# A nanobody against a bacterial nucleotidyl transferase domain protein

The surface covered by this nanobody lay mostly on two helices of its target, a bacterial polymerase nucleotidyl transferase domain-containing protein. Together they presented a hydrophobic patch bordered by polar and charged side chains, with the target's N-terminus nearby. All structures and binding outcomes described here were computed, and none was measured.

Target sequence: MPDILTIKNIVEPIARLYGVKRLYLFGSYAKGTADEKSDIDLLVEKGKPMSLLKLSGMRQMVEEALNISVDLVTTTGIEEEFQREIEGTEILLYEE

Starting nanobody sequence: QWQLVESGGGLVQAGGSLRLSCTASGFGSPPIMIGWYRQTAGNEREWVAFIFSDGATVYADSVKGRFTISRDNAKNTVYLQMNSLKPEDTAVYYCAAFGPLRSRRGRPYVYWGQGTPVTVSS

Predicted structure:
């Protein structure tokens, strides 16, 4: 399992390539409860509109670099319940 | 065995230029991205510039317009042309390669070079 610094180092240039405003880690990796079966959960704050095709491309590139399943969620579609669930546990990985 | 070897670092006056090289050997598949980080004493490594498998390039804001990354696939070499150097560019520069095709258990997520020091004097 990669540590948070390794995840950060890999995602920063990819986030720049895809033009995201901010990228956060959340879920089990952010909470320190991840195991070998855990997905890496990423929350994207878009700077520019991104198509679903572009978002899928970014997710795939991160998955290939880490060889771990990645869930990628955008801030635009977040419901309040989900926001409260991750509040205070998310870790900033990238900011433009 | 995977190796990245940097060269081209040294001492240069502010406003000057250096060209760093990173030669990759032992890679069975090309990395999805390869590029440069730099590190000053007491700080975390920060990314500088990357080139991706499709040829796209990205630059950190602090170097954009001054640095250019390029690749020679025939030589398995990535170059960082550093122009208009400033004292704050002083660091150890590390080449890094990420994400080969489907990696096996136990493979590192990133391969690092040994680093090449760059000093920019005022």

Residues are numbered sequentially along each chain, without an antibody numbering scheme. In the starting design, binder M33 of CDR1 and F50, F52 and V58 of CDR2 gathered around target P13, and between them also reached target I10, I14, R16, L17 and M61. From the binder's framework, Y37 hydrogen-bonded to the backbone of target N9, W47 lay against target E12, P13 and R16, and D61 formed a salt bridge with that same arginine. In CDR3, binder F98 met target I10, and binder Y109 lay against the target's N-terminus. Each round applied mutations to the working design, the best variant up to that point.

1. The first round combined A56D and V58E in CDR2 with S103T in CDR3, and the variant was expected to bind far more weakly than the starting design. Binder V58 had rested on target P13, R16 and L17, while A56 grazed target L17 and S103 made no stable contact. The variant could not be placed reliably on the target and was set aside. Two carboxylates beside a leucine were plausibly costly to desolvate, although the three mutations were not separated.

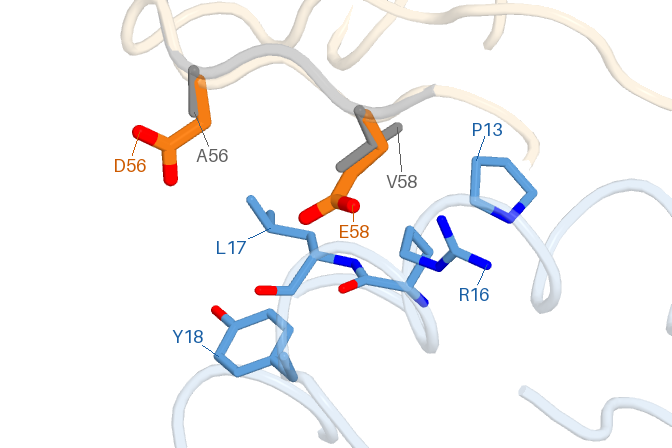
Binder V58E and A56D, laid onto the earlier design's pose near target P13, R16, L17 and Y18, with old side chains gray, new ones orange and target residues blue. These views use one predicted model apiece and draw its polar contacts as dashes; a bond that most other predictions lack is treated as absent in the text.

2. V110E, in CDR3, seemed from the prediction to favor binding. The valine had made no lasting contact, whereas the glutamate formed a hydrogen bond with target T6. Its longer side chain and ability to accept hydrogen bonds probably explained the gain, which came even though binder K64 now sat near the like charge of target R16. This variant became the working design.

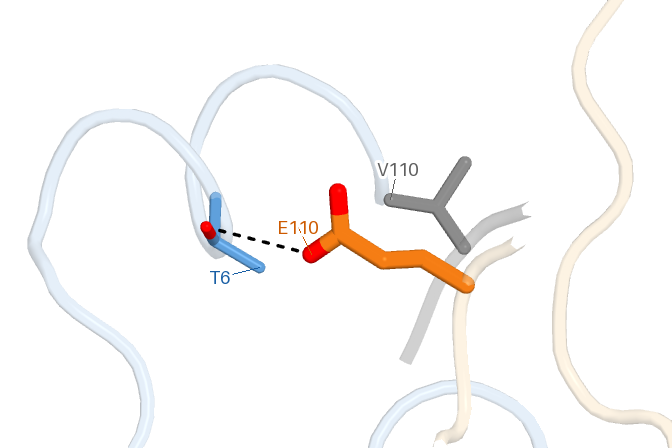
Binder V110E beside target T6.

3. For F52Y, in CDR2, the prediction was a large loss of affinity. Binder F52 had lain against target P13, I14, L17 and M61, bridging the two helices, and with tyrosine no dependable binding geometry emerged. The rings differ by a single hydroxyl, which suggests that this nonpolar site lacked either room or a hydrogen-bonding partner for it. Phenylalanine was retained.

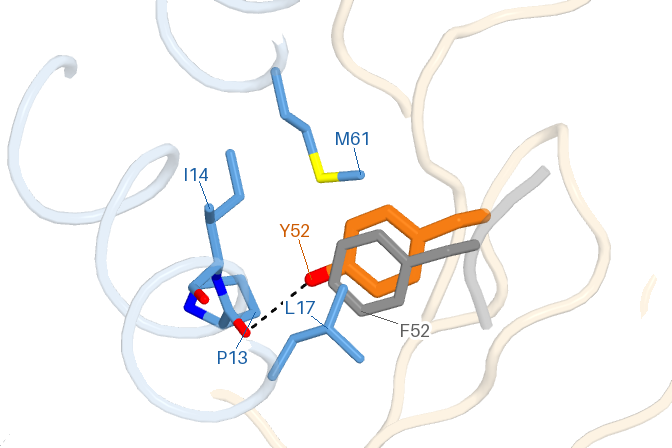
Binder F52Y with target P13, I14, L17 and M61.

4. Once G28T and I32V in CDR1 and F98S in CDR3 were introduced, the modelled interaction strengthened. Binder position 28 had no steady contact before or after. In the working design, binder I32 had rested on target E64, and the valine met both E64 and A65. Binder S98 still touched target I10, so that contact did not require an aromatic ring. Elsewhere, binder Y109 gained packing against target M1 and a hydrogen bond to its backbone, and binder E110 settled against target T6. The smaller side chains may have let CDR3 seat more closely, but no single mutation could be credited. All three were carried forward.

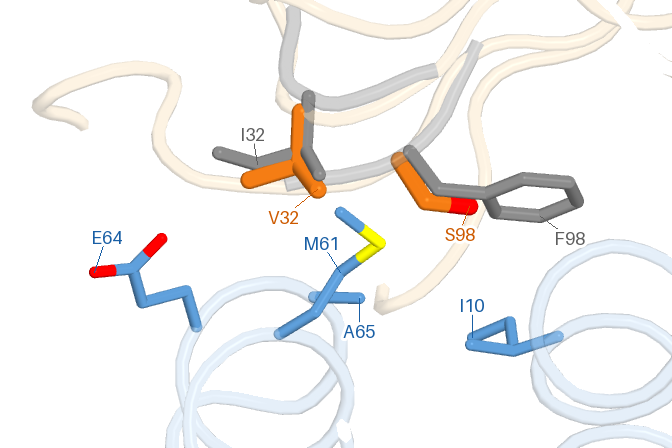
Binder I32V and F98S with target I10, M61, E64 and A65.

5. With G99R in CDR3, the target was predicted to be engaged about as well as by the working design. The glycine had only brushed target E64 and A65, while the arginine lay against target A65 and N67. At the same time, binder S98 and E110 both lost their packing on target I10. The new contacts may simply have offset the lost ones, and the mutation was not kept.

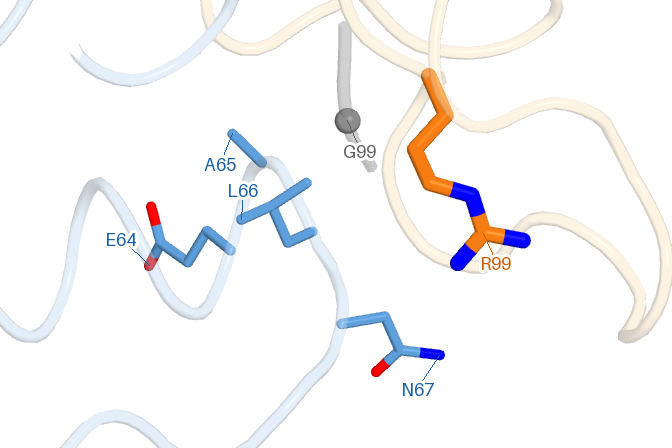
Binder G99R with target E64, A65, L66 and N67.

6. P100S, in CDR3, left computed binding essentially unchanged. Serine, like proline, made only glancing contact with target E64. A backbone hydrogen bond appeared between binder G99 and target A65, but it brought no evident advantage, and the working design kept its proline.

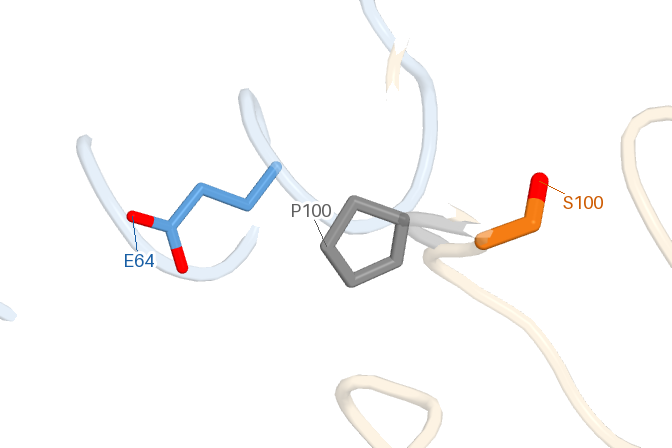
Binder P100S beside target E64.

7. A variant with V58T in CDR2 and P100D and Y109N in CDR3 was expected to bind more weakly than the working design. Binder Y109 had spanned target M1, P2, T6, L66 and I68. The asparagine gave up those contacts, including the hydrogen bond to M1, for a hydrogen bond to the backbone of target E64 and contact with target N67. Binder T58 still met target P13 and L17 but no longer R16, and binder D100 had no stable partner. Binder Y59 also lost its hydrogen bond to target R16, and binder E110 its packing on target T6. New contacts from binder W47, A56 and S98 did not compensate. Removal of the broad tyrosine ring was a likely contributor, though it was not tested alone, and none of the three mutations was kept.

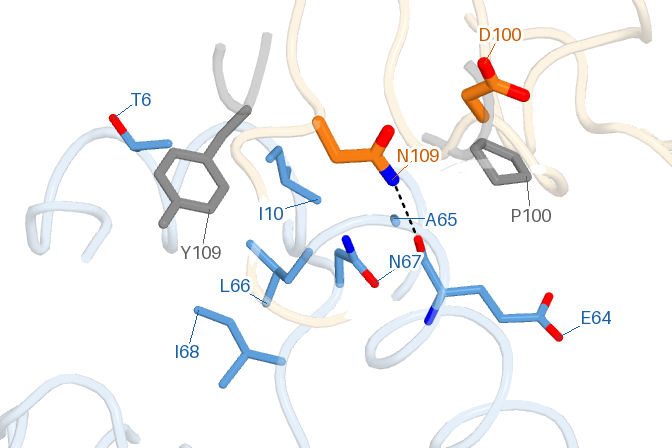
Binder Y109N and P100D with target T6, I10 and E64 through I68.

8. V58D, in CDR2, appeared in the calculation to be highly unfavorable to binding. The valine's contacts with target P13, R16 and L17 gave way to a complex that could not be modelled with confidence. An aspartate might in principle pair with the target's arginine, but this position also faced proline and leucine, where burying a charge is costly. The result agreed with the first round, in which glutamate occupied the same position, and valine stayed.

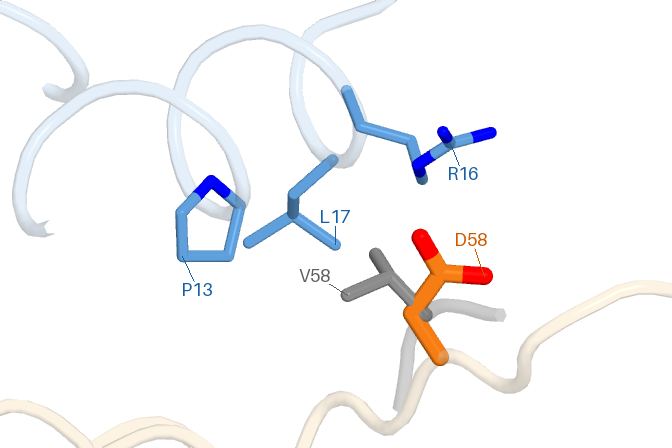
Binder V58D with target P13, R16 and L17.

9. As for R105K, in CDR3, predicted affinity remained about where it was. Neither arginine nor lysine made a steady contact with the target, and the exchange preserved the positive charge, so the interface probably had little to respond to. The working design was left as it stood.

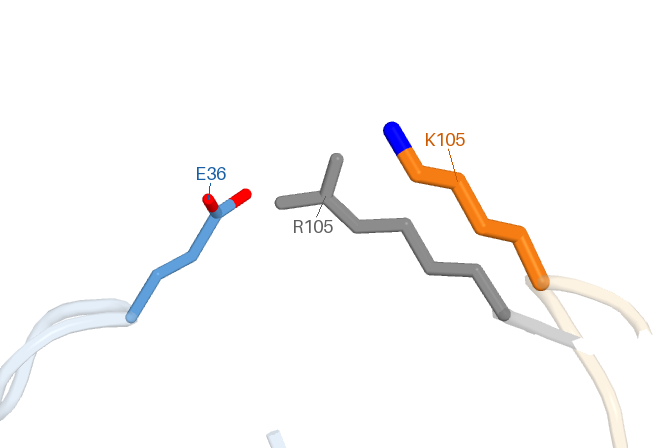
Binder R105K, shown with target E36.

10. When V32L in CDR1 and R107Y and Y109E in CDR3 were introduced, the predicted interaction weakened. Binder L32 kept the valine's contacts with target E64 and A65 and added target M61, while binder position 107 had no regular contact in either form. Binder E109 retained only target L66 from the tyrosine's former partners, losing the hydrogen bond to the N-terminal backbone as well. As in the seventh round, the evidence pointed toward the missing tyrosine without isolating it. The variant was dropped.

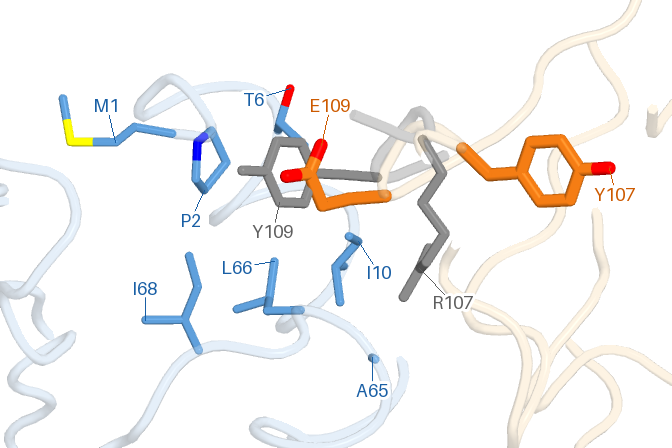
Binder Y109E and R107Y with target M1, P2, T6, I10, A65, L66 and I68.

11. With F52V in place, the target was engaged less well in the model than by the working design. Valine still reached target L17 and M61 but fell short of P13 and I14. Binder Y59 lost its backbone hydrogen bond to target R16 and binder S98 its contact with target I10, although binder W47 regained target P13. Valine was suitably nonpolar but apparently too small to fill the site, and it was not adopted.

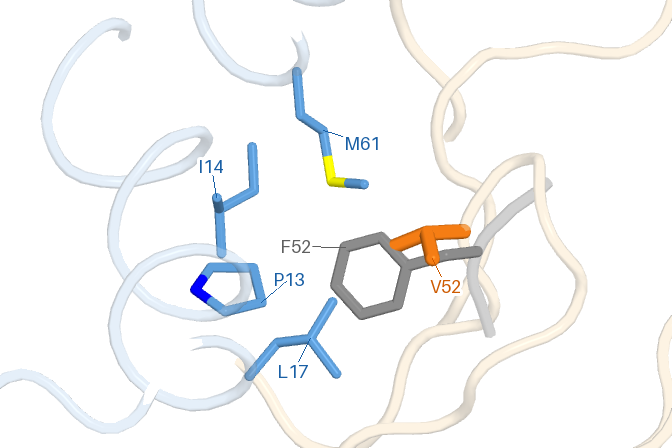
Binder F52V with target P13, I14, L17 and M61.

12. F52Y, tried again in the current working design, greatly weakened predicted binding. Where phenylalanine had fitted against target P13, I14, L17 and M61, the tyrosine variant once more had no reliable placement. The mutations acquired in the fourth round had evidently not made the hydroxyl tolerable, and phenylalanine stayed.

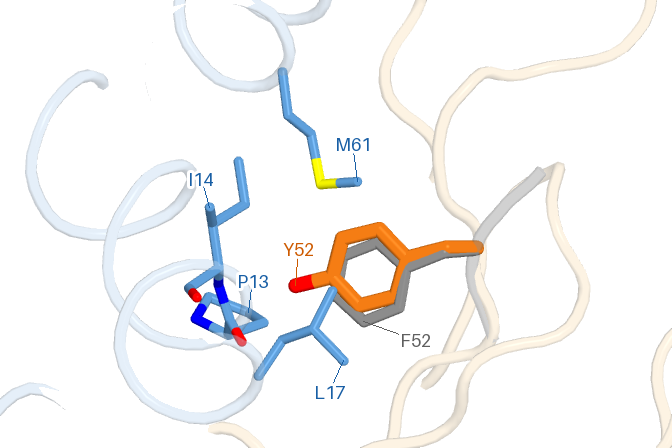
Binder F52Y, laid onto the earlier design's pose, with target P13, I14, L17 and M61.

13. The F52A variant was expected to bind far more weakly than the working design. Alanine removed the whole ring that had covered target P13, I14, L17 and M61, and no credible complex was obtained. The decline from phenylalanine through valine to alanine suggested a need for nonpolar bulk, while tyrosine indicated that bulk alone was insufficient. The working design was unchanged.

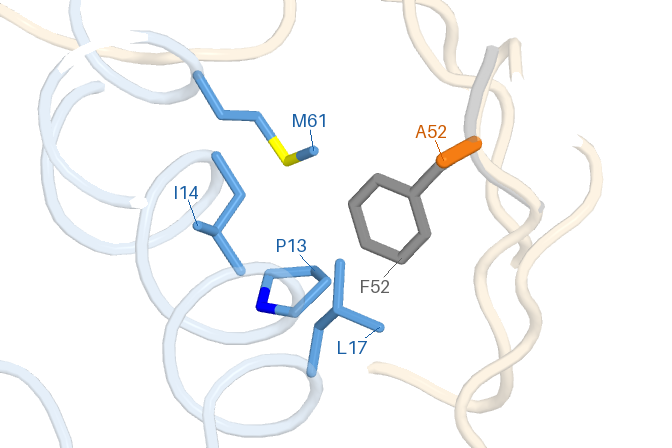
Binder F52A, laid onto the earlier design's pose, with target P13, I14, L17 and M61.

14. P100N, placed in CDR3 of the working design, seemed by computation to be favorable to binding. Asparagine only skimmed target E64, as proline had, and elsewhere binder W47 recovered its contact with target P13. These contacts did not readily explain the gain, since the same W47 contact had also appeared in variants predicted to bind more weakly. Nor was removal of proline enough, because serine had made no difference. The mutation was carried forward.

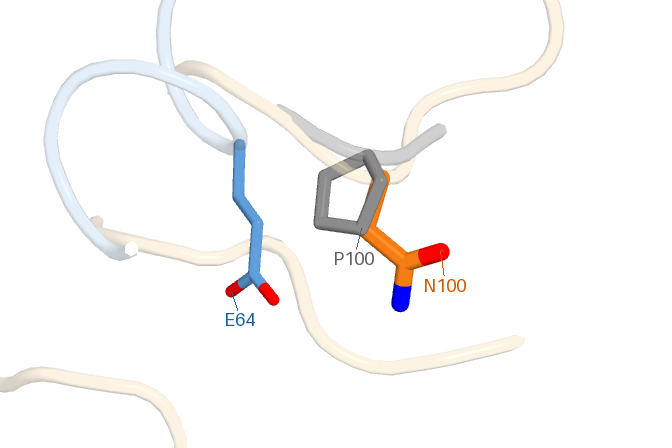
Binder P100N beside target E64.

15. In the case of M33Y, in CDR1, computed affinity fell sharply. Tyrosine touched the same target residues as methionine, namely I10, P13 and I14. Around it, binder W47 lost target P13 and binder S98 lost target I10, while binder V32 gained target M61. A rigid ring with a polar tip may have fitted poorly where flexible methionine could adapt, displacing its neighbors despite keeping its own partners. Methionine was retained.

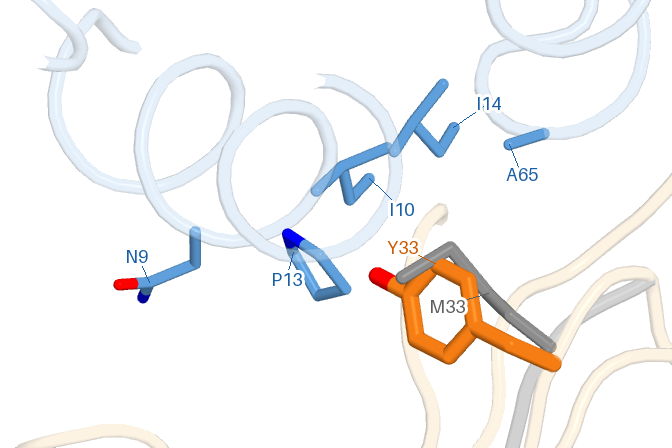
Binder M33Y with target N9, I10, P13, I14 and A65.

16. Once V32W was introduced into CDR1, the modelled interaction became far weaker. Valine had sat against target E64 and A65, and the tryptophan variant could not be positioned with any confidence. Isoleucine, valine and leucine had all been accommodated here, so the much larger indole probably crowded the target helix. The mutation was discarded.

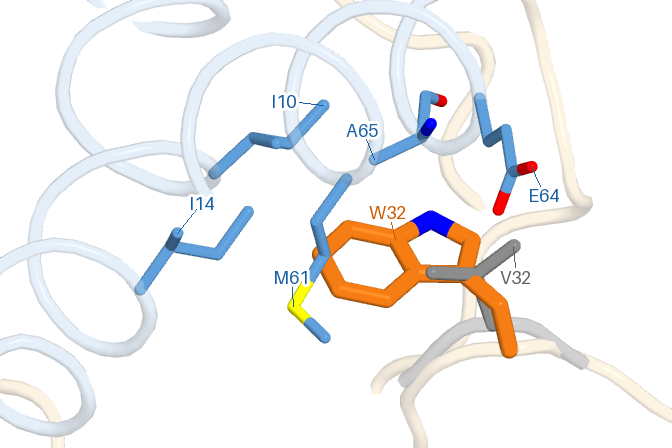
Binder V32W, laid onto the earlier design's pose, with target I10, I14, M61, E64 and A65.

17. With Y59K in CDR2, the target was predicted to be held about as well as by the working design. Binder Y59 had hydrogen-bonded to target R16 through its backbone, whereas the lysine made only marginal contact with that residue. The bond thus appeared dispensable, perhaps because binder W47, V58 and D61 also engaged the arginine. The mutation was not kept.

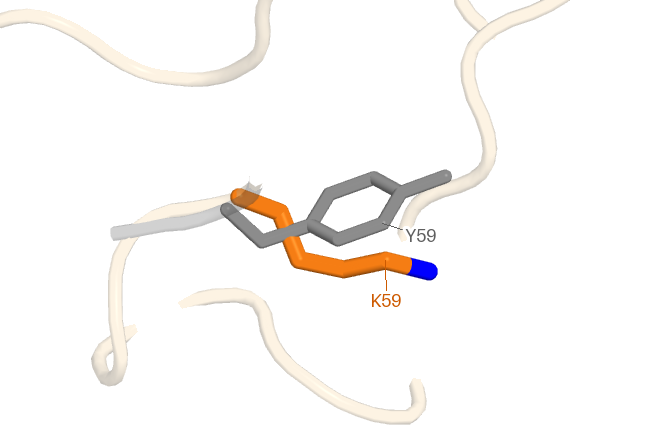
Binder Y59K, with no target residue near enough to be drawn.

The best design overall came from the fourteenth round. It carried G28T, I32V, F98S, P100N and V110E, had a confidently modelled interface, and was predicted to bind far better than the starting design.

Final nanobody sequence: QWQLVESGGGLVQAGGSLRLSCTASGFTSPPVMIGWYRQTAGNEREWVAFIFSDGATVYADSVKGRFTISRDNAKNTVYLQMNSLKPEDTAVYYCAASGNLRSRRGRPYEYWGQGTPVTVSS

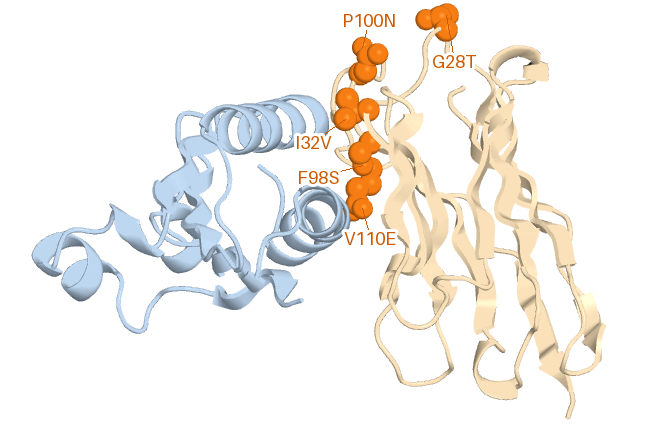
The whole final complex, with the target pale blue, the binder pale orange and the side chains that differ from the start as orange spheres.

Against this target, the predictions favored closely fitted nonpolar side chains over the patch formed by target I10, P13, I14, L17 and M61. Binder position 52 did best with phenylalanine, position 33 with flexible methionine and position 58 with valine. Binder Y37, W47, F50 and D61 completed the contacts along the helix bearing target N9 through R16, although no mutation tested them.

At the edges, the predictions favored a glutamate at binder position 110, beside target T6 and I10, and an asparagine at position 100, for reasons the contacts left unclear. They also supported a tyrosine at binder position 109 against the target's N-terminus, a compact aliphatic residue at 32 and a small residue at 98, though this evidence came largely from combined mutations.

The changes to avoid, by the same predictions, were a hydroxyl or a smaller side chain at binder position 52, a negative charge at 58, a large aromatic ring at 32 or 33, and probably loss of the ring at 109. Extra contacts at the rim did not by themselves improve predicted binding, and the favored designs all kept M33, F52 and V58 of the binder over the hydrophobic center.